Designing a nanobody against methionine--tRNA ligase

The target is methionine--tRNA ligase, possibly a single domain of it: MVTIEDFSKIELRIGKIVEVEDLEGAKKPIYAMKVDLGELGIRSIAAGIKDVYSKEQLLGKRVVVVANLDPKRIANFVSEGMVLAAEDESGISLLGPDKELMPGSRVR

The starting nanobody, numbered sequentially along the chain: QLQLVESGGGLVQAGGSMRLSCAASRNLIDLSMGWHRQAPGKQRELVAKIYFGRTNYADSVKGRFTISRDNTKNTVYLQMNSLKVEDTAVYYCAAKDLITFLYYWGQGTQVTVSS

In silico complex, binder last:
């Protein structure tokens, strides 16, 4: 079991994907994205979702971002957060708000 | 950027035991690790997985198989006891990167259970 205090240690924000490119030098199906987090700025985030999303589907999409993870290096790319996703046997799906919210909005 | 190498497979009699090992080329901290198997003419199926000390098993192997990990050796194990002919398959080590969602697979190791 975790407490609400434990949960609050994770900084969750609404992000807007503003750029999607293939990750240079990667052989795996991974994108390098720029995600607008409003007051927190634009983050570079890698996600291995290329098999399930096109760039067109991703551009402009609101997602939930873990904003306080340690950076992770993938090849020559540094990923500055993590998008939330759910997965079952039918595939992976990104989590986002039902309604349009401003980039940087807090998630609880 | 992650390589997985299985070892420990081979021929064993029904009722016997065998331990598979999977060595990873980097630490396991961001990884959910697991074992899958594929018998001839069947689809690959999950056998066991381990994620931050939590384990999950296919119903067909519960009570007979145990997954474990040694983070100091970057290695995941599958202890297989009370083996049945039905356990004959190629066993694959798998890893999922918890941050990027990328999957990684080993080359597989053959396990053959003879009656």
């Amino acid at each position: 079991m975790v407490t609400i205090e434990d949960f609050s240690k994770i900084e969750l924000r609404i992000g807007k994907i503003v750029e999607v490119e293939d990750l240079e030098g990667a052989k795996k199906p991974i994108y390098a994205m720029k995600v607008d987090l409003g007051e927190l700025g634009i983050r570079s985030i890698a996600a291995g979702i290329k098999d399930v999303y096109s760039k067109e589907q991703l551009l402009g999409k609101r997602v939930v971002v873990v904003a306080n993870l340690d950076p992770k290096r993938i090849a020559n790319f540094v990923s500055e957060g993590m998008v939330l996703a759910a997965e079952d046997e039918s595939g992976i799906s990104l989590l986002g708000p039902d309604k349009e919210l401003m980039p940087g909005s807090r998630v609880r | 950027q992650l390589q997985l190498v299985e070892s420990g497979g081979g021929l064993v009699q029904a009722g016997g035991s065998m331990r598979l090992s999977c060595a990873a080329s980097r630490n396991l901290i961001d990884l959910s690790m697991g074992w899958h198997r594929q018998a001839p003419g069947k689809q690959r199926e999950l056998v066991a997985k381990i994620y931050f000390g939590r384990t999950n098993y296919a119903d067909s192997v519960k009570g007979r198989f145990t997954i474990s990990r040694d983070n100091t050796k970057n290695t995941v194990y599958l202890q297989m006891n009370s083996l049945k002919v039905e356990d004959t398959a190629v066993y694959y080590c798998a890893a999922k990167d918890l941050i990027t969602f990328l999957y990684y697979w080993g080359q597989g190791t053959q396990v053959t259970v003879s009656s």

All structures and binding effects here are computed predictions, not measurements.

1. In this model, three edits in the binder's CDR3, glutamate in place of Asp97, histidine in place of Thr100 and glutamine in place of Leu102, appear to leave binding far worse. In the starting design, our baseline, Asp97 pairs with target Lys72, while Thr100 and Leu102 lie against target Ile30. The mutant has no reliable pose, so disrupted packing is only a guess.

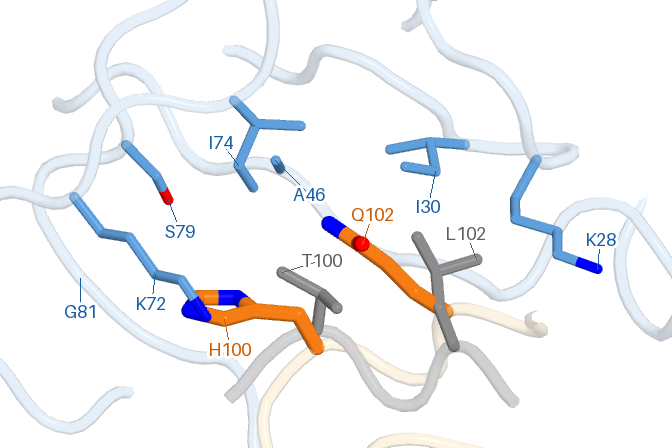
Histidine in place of Thr100 and glutamine in place of Leu102, old side chains gray and new orange, with target Lys28, Ile30 and Lys72 in blue. Here and below, any dashes link polar atoms that lie close in one sampled model; the text follows the consensus of the predictions, so the two can differ.

2. With tyrosine in place of Asn56 and arginine in place of Tyr103, one would expect binding about as tight as the baseline's. Position 56, in CDR2, makes no lasting contact either way. Arg103 keeps the backbone hydrogen bond to target Lys28 and adds a salt bridge to target Glu87, to no evident benefit. The baseline stays.

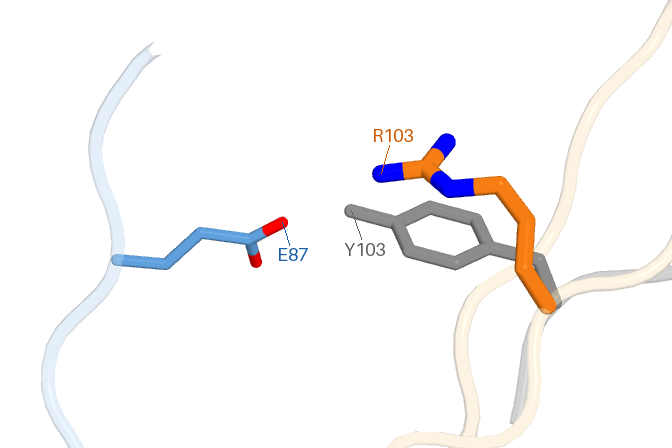
Arginine in place of Tyr103, with target Glu87.

3. Arginine in place of Ile99, isoleucine in place of Thr100 and histidine in place of Phe101 compute as positive for binding, and become the baseline. Arg99 keeps contact with target Lys72 and Met82, adds Leu69, and hydrogen-bonds to the target backbone at Asp70 and Ser79. Ile100 meets target Ala46, Ala47 and Ile74, and His101 bonds to the backbone of target Val83. Elsewhere, target Lys72 loses both its repulsive neighbor, binder Arg26, and its partner, binder Asp30, and Tyr103 lets go of target Lys28. The new hydrogen bonds plausibly help, though no edit is isolated.

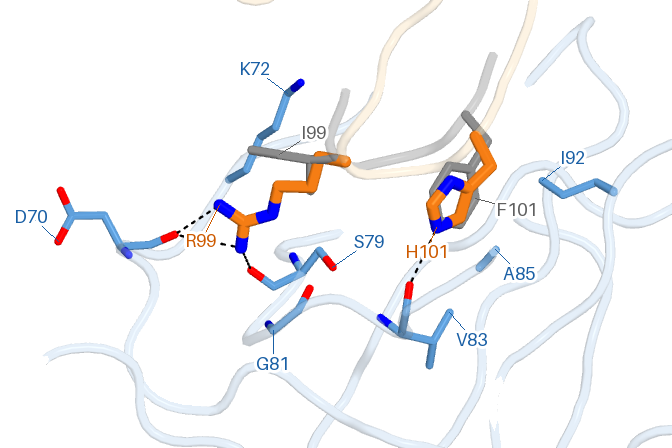
Arginine in place of Ile99 and histidine in place of Phe101, with target Asp70, Ser79 and Val83.

4. For serine in place of Arg99, valine in place of Ile100 and proline in place of Tyr103, the predicted verdict is a severely impaired binder. No dependable pose emerges. Serine is probably too short for arginine's contacts, and proline cannot supply the hydrogen bond that baseline Tyr103 makes to target Glu87.

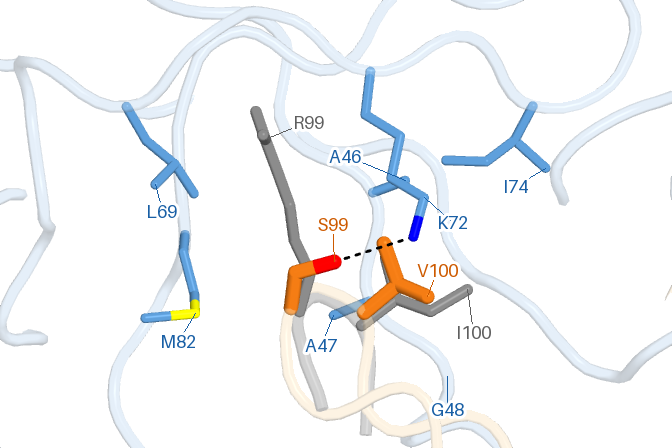
Serine in place of Arg99 and valine in place of Ile100, with target Ala46, Ile74 and Met82.

5. Lysine in place of Arg99, leucine in place of His101 and glutamine in place of Tyr103 are predicted to be very harmful to binding. The mutant cannot be placed with confidence, so its contacts are unknown. Keeping a positive charge at 99 is not enough in this combination.

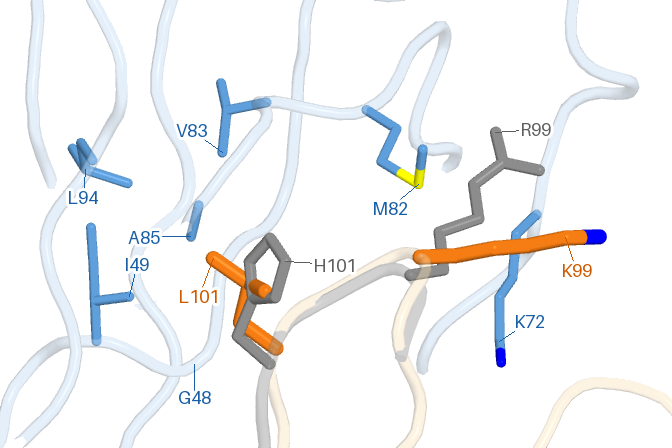
Lysine in place of Arg99 and leucine in place of His101, with target Lys72, Met82 and Val83.

6. Proline in place of Asp97 and tyrosine in place of Arg99 appear, as modelled, to leave binding much worse. They remove the carboxylate that pairs with target Lys72 and the arginine that bonds to the target backbone. Proline may also distort the loop, but there is no trustworthy pose to check.

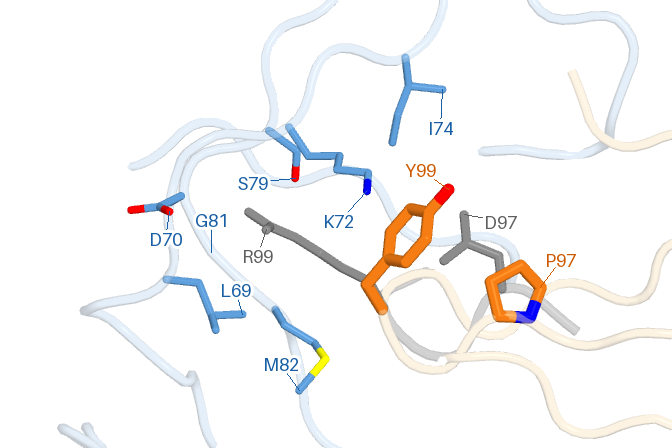
Tyrosine in place of Arg99 and proline in place of Asp97, with target Asp70, Lys72 and Ser79.

7. With valine in place of Arg99, isoleucine in place of His101 and lysine in place of Tyr104, one would expect far weaker binding. The pose is unresolved. Neither aliphatic side chain can form hydrogen bonds, and lysine may be repelled where Tyr104 rested on target Lys28.

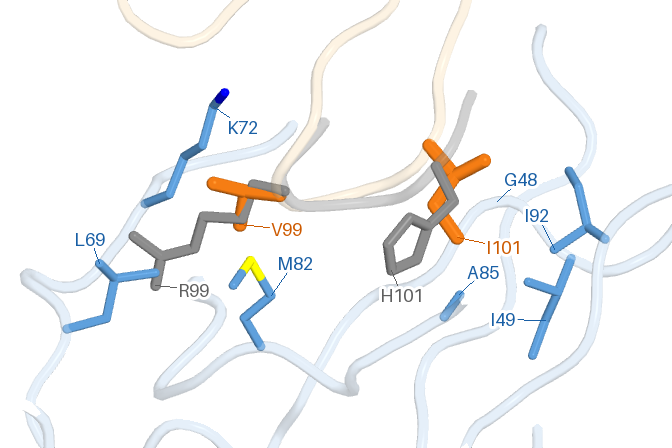
Valine in place of Arg99 and isoleucine in place of His101, with target Met82, Ala85 and Ile92.

8. Phenylalanine in place of Arg99, with leucine in place of both His101 and Tyr103, computes as strongly negative for binding. The old residues hydrogen-bond to target Asp70, Ser79, Val83 and Glu87. Losing those bonds together may be too costly, though no convincing pose shows it.

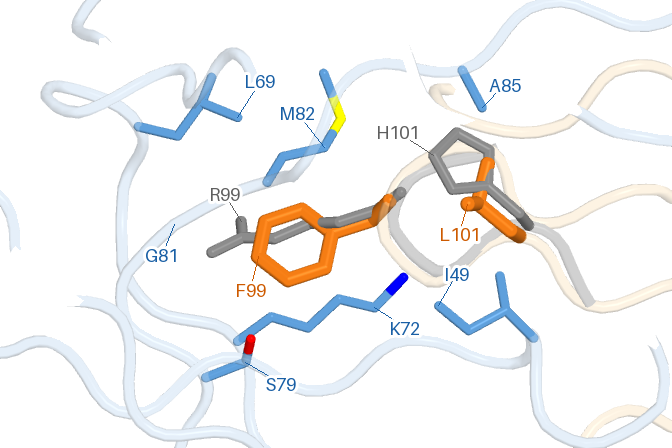
Phenylalanine in place of Arg99 and leucine in place of His101, with target Ile49, Ser79 and Met82.

9. For tyrosine in place of Asn56, arginine in place of Lys96 and leucine in place of Tyr103, the predicted verdict is a greatly improved binder, and the new baseline. Position 96 switches its salt bridge from target Glu87 to Asp51 and leans on target Ile92. Position 103 also leaves Glu87, and binder Lys49 takes it up, bonding to the backbone of target Asp88 too. Tyr56 now lies against target Glu89, while binder Asp97 loses its salt bridge. Since Tyr56 made no lasting contact in mutant 2, I suspect a joint rearrangement brings CDR2 onto this acidic stretch.

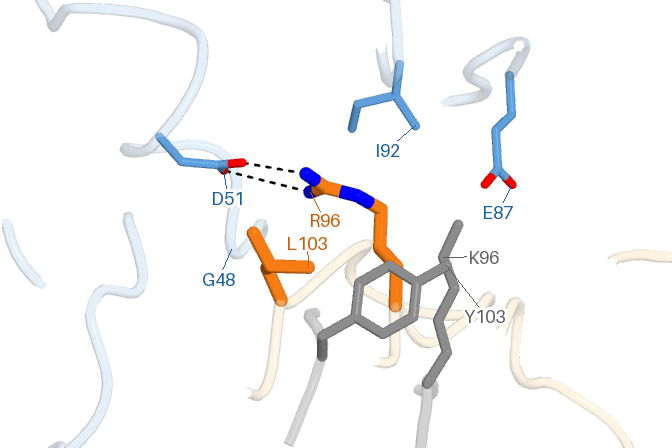
Arginine in place of Lys96 and leucine in place of Tyr103, with target Asp51, Glu87 and Ile92.

10. Serine in place of Lys49, arginine in place of Tyr51 and tryptophan in place of Arg99 are predicted to harm binding. Ser49 loses hold of target Glu87 and Asp88, and Trp99 touches only target Lys72. Arg51 gains a salt bridge with target Glu89, apparently too little to compensate.

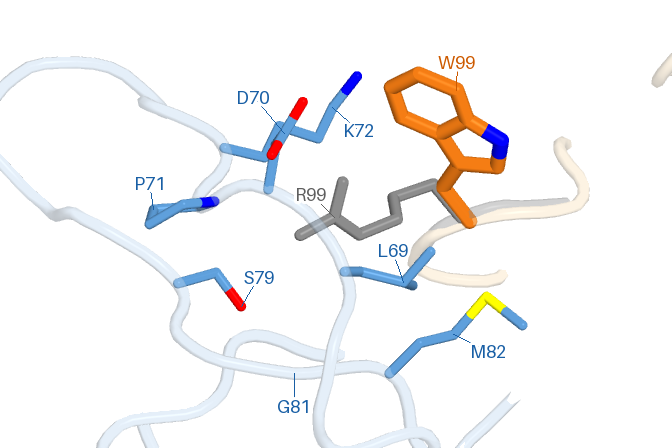
Tryptophan in place of Arg99, with target Leu69, Lys72 and Met82.

11. In this model, tryptophan in place of Tyr56 and lysine in place of Arg99 appear to weaken binding. Trp56 still rests on target Glu89, but Lys99 keeps only target Lys72 and loses the backbone bonds. That suggests arginine's reach and forked hydrogen-bonding group matter more than its charge.

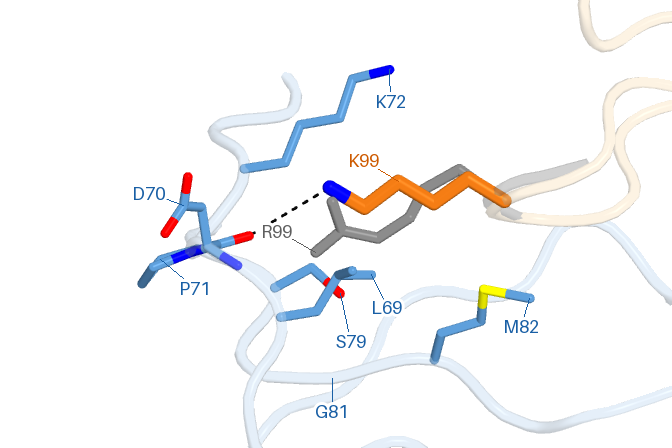
Lysine in place of Arg99, with target Asp70, Lys72 and Ser79.

12. With asparagine in place of Arg99, glutamine in place of Leu102 and threonine in place of Leu103, one would expect much weaker binding. Baseline Leu102 nestles against target Lys28, Pro29, Ile30 and Gly48, where a polar amide may fit poorly. As in mutant 1, the pose is uncertain and other edits cloud the cause.

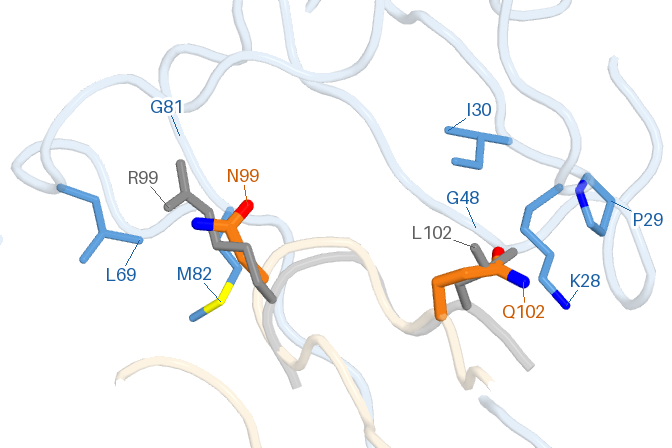
Asparagine in place of Arg99 and glutamine in place of Leu102, with target Pro29, Ile30 and Met82.

13. Leucine in place of Arg99, tryptophan in place of His101 and aspartate in place of Tyr104 compute as negative for binding. Trp101 preserves the bond to target Val83 but loses target Ile49, and Asp104 forms a salt bridge with target Lys28. Leu99 gives up target Leu69 and the backbone bonds, which may outweigh that new pairing.

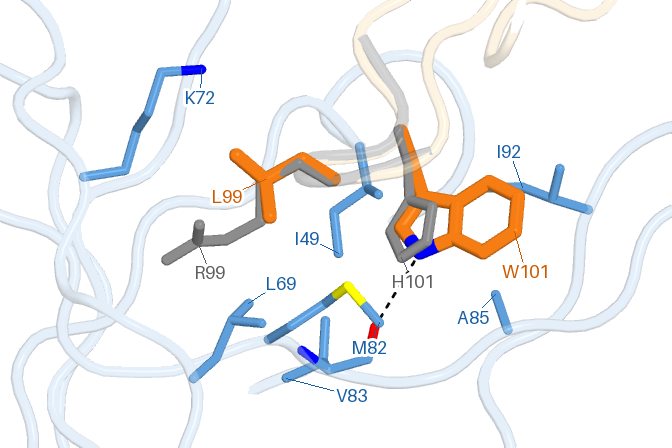
Tryptophan in place of His101 and leucine in place of Arg99, with target Ile49, Met82 and Val83.

14. For tyrosine in place of Arg99 and phenylalanine in place of His101, the predicted verdict is an impaired binder. Both rings find partners, Tyr99 on target Lys72, Ile74 and Met82, and Phe101 among target Ile49, Val83, Ala85 and Ile92. Neither bonds to the target backbone, and their packing seems not to make up for it.

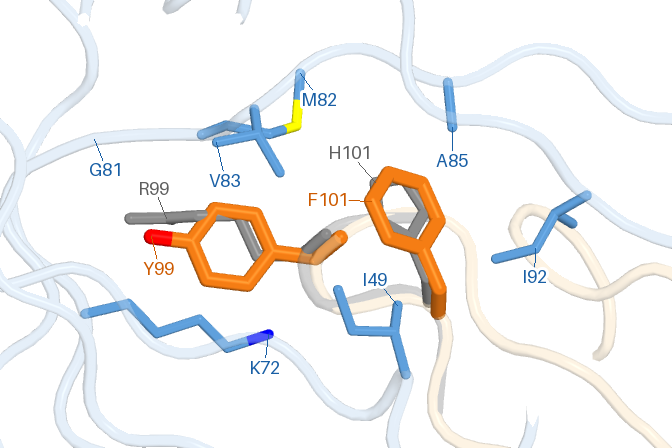
Tyrosine in place of Arg99 and phenylalanine in place of His101, with target Lys72, Val83 and Ile92.

15. Valine in place of Tyr51, proline in place of Arg99 and leucine in place of His101 are together predicted to be about neutral for binding, so the baseline stays. Pro99 and Leu101 keep their predecessors' packing without the hydrogen bonds. Val51 settles on target Glu87, which tyrosine only grazed, and Tyr56 reaches target Asp88. Those gains, or proline's rigidity, may offset the loss.

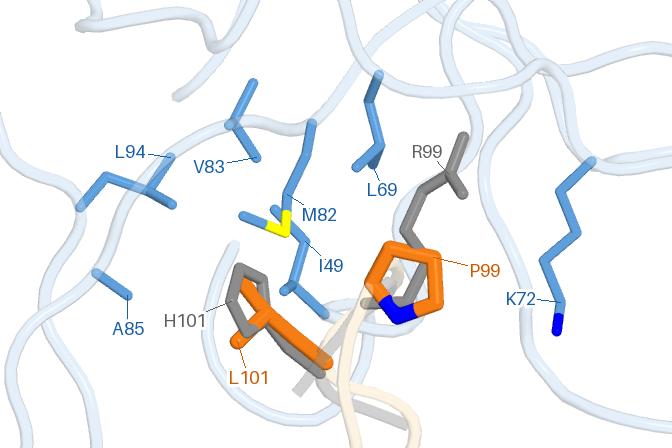
Leucine in place of His101 and proline in place of Arg99, with target Ile49, Leu69 and Met82.

16. Arginine in place of Tyr56 and phenylalanine in place of Ile100 appear, as modelled, to leave binding worse. Arg56 pairs with target Glu89, and Arg96 gains a bond to the backbone of target Gly48. But Phe100 trades target Ile30 for Lys72, and Leu102 slips off target Pro29, so the ring may be too bulky here.

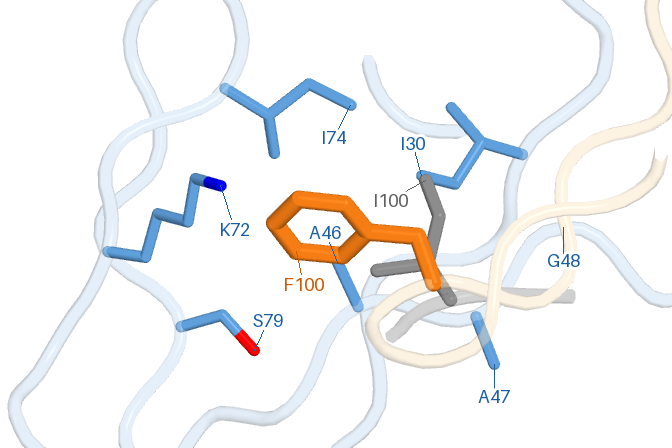
Phenylalanine in place of Ile100, with target Ile30, Ala46 and Ile74.

17. With histidine in place of Tyr56 and serine in place of Tyr104, one would expect binding about as tight as before. His56 still lies on target Glu89, while Ser104 loses touch with target Lys28, suggesting that contact is worth little. Neither edit is kept.

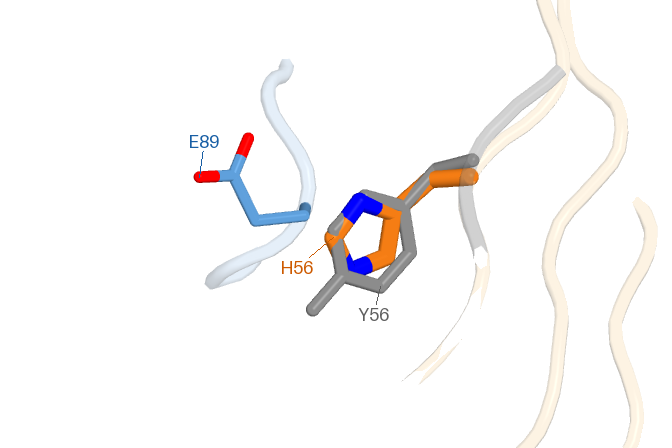
Histidine in place of Tyr56, with target Glu89.

18. Arginine in place of Tyr56 and phenylalanine in place of Arg99 compute as negative for binding. Arg56 only brushes target Glu89. Phe99 covers target Leu69, Lys72 and Met82 as arginine did, but without the hydrogen bonds. Either loss could be responsible.

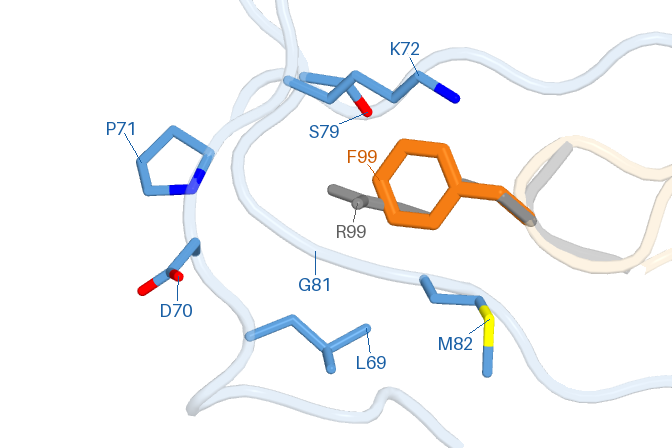
Phenylalanine in place of Arg99, with target Leu69, Lys72 and Met82.

19. For valine in place of Tyr51 and isoleucine in place of Arg54, the predicted verdict is an improved binder, and both are kept. Val51 sits against target Glu87, Lys49 adds contact with target Glu89, and Tyr56 with target Asp88. The smaller valine may let CDR2 approach more closely, as in mutant 15. Position 54 makes no persistent contact either way, so its share is unexplained.

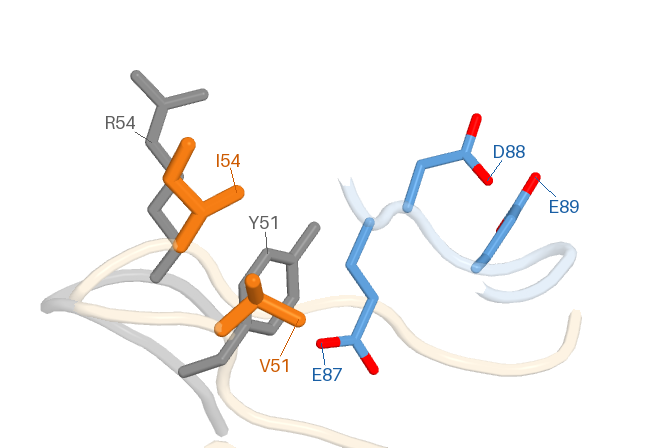
Valine in place of Tyr51 and isoleucine in place of Arg54, with target Glu87, Asp88 and Glu89.

The best design combines mutants 3, 9 and 19, and is predicted to bind far better than the start, with a confidently modelled interface: QLQLVESGGGLVQAGGSMRLSCAASRNLIDLSMGWHRQAPGKQRELVAKIVFGITYYADSVKGRFTISRDNTKNTVYLQMNSLKVEDTAVYYCAARDLRIHLLYWGQGTQVTVSS

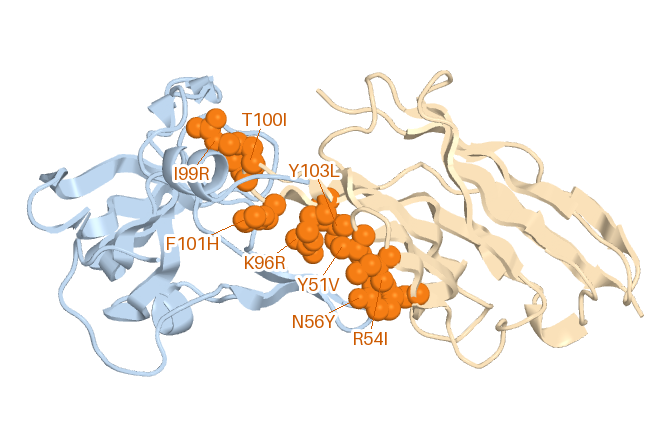
The final complex, target pale blue and binder pale orange, with side chains that differ from the start as orange spheres.

The predictions favor a CDR3 that combines nonpolar packing with hydrogen bonds to the target backbone. That means arginine at 99, reaching target Asp70 and Ser79, and histidine at 101, bonding to target Val83 amid hydrophobic residues. Between them, isoleucine at 100 fits target Ile30, Ala46 and Ile74 while its main chain pairs with target Gly48. Leucine at 102 covers target Lys28 to Ile30, and arginine at 96 pairs with target Asp51. In CDR2, they favor lysine at 49, a small valine at 51 and a ring at 56 against the acidic target stretch from Glu87 to Glu89. Position 104 looks more forgiving.

These preferences are inferred from grouped edits. The predictions argue against replacing Arg99, which broke even only as proline alongside Val51 and Leu101, and, more tentatively, against a bulky ring at 100 or a polar residue at 102. They also discourage giving up backbone bonds or close packing for an extra salt bridge.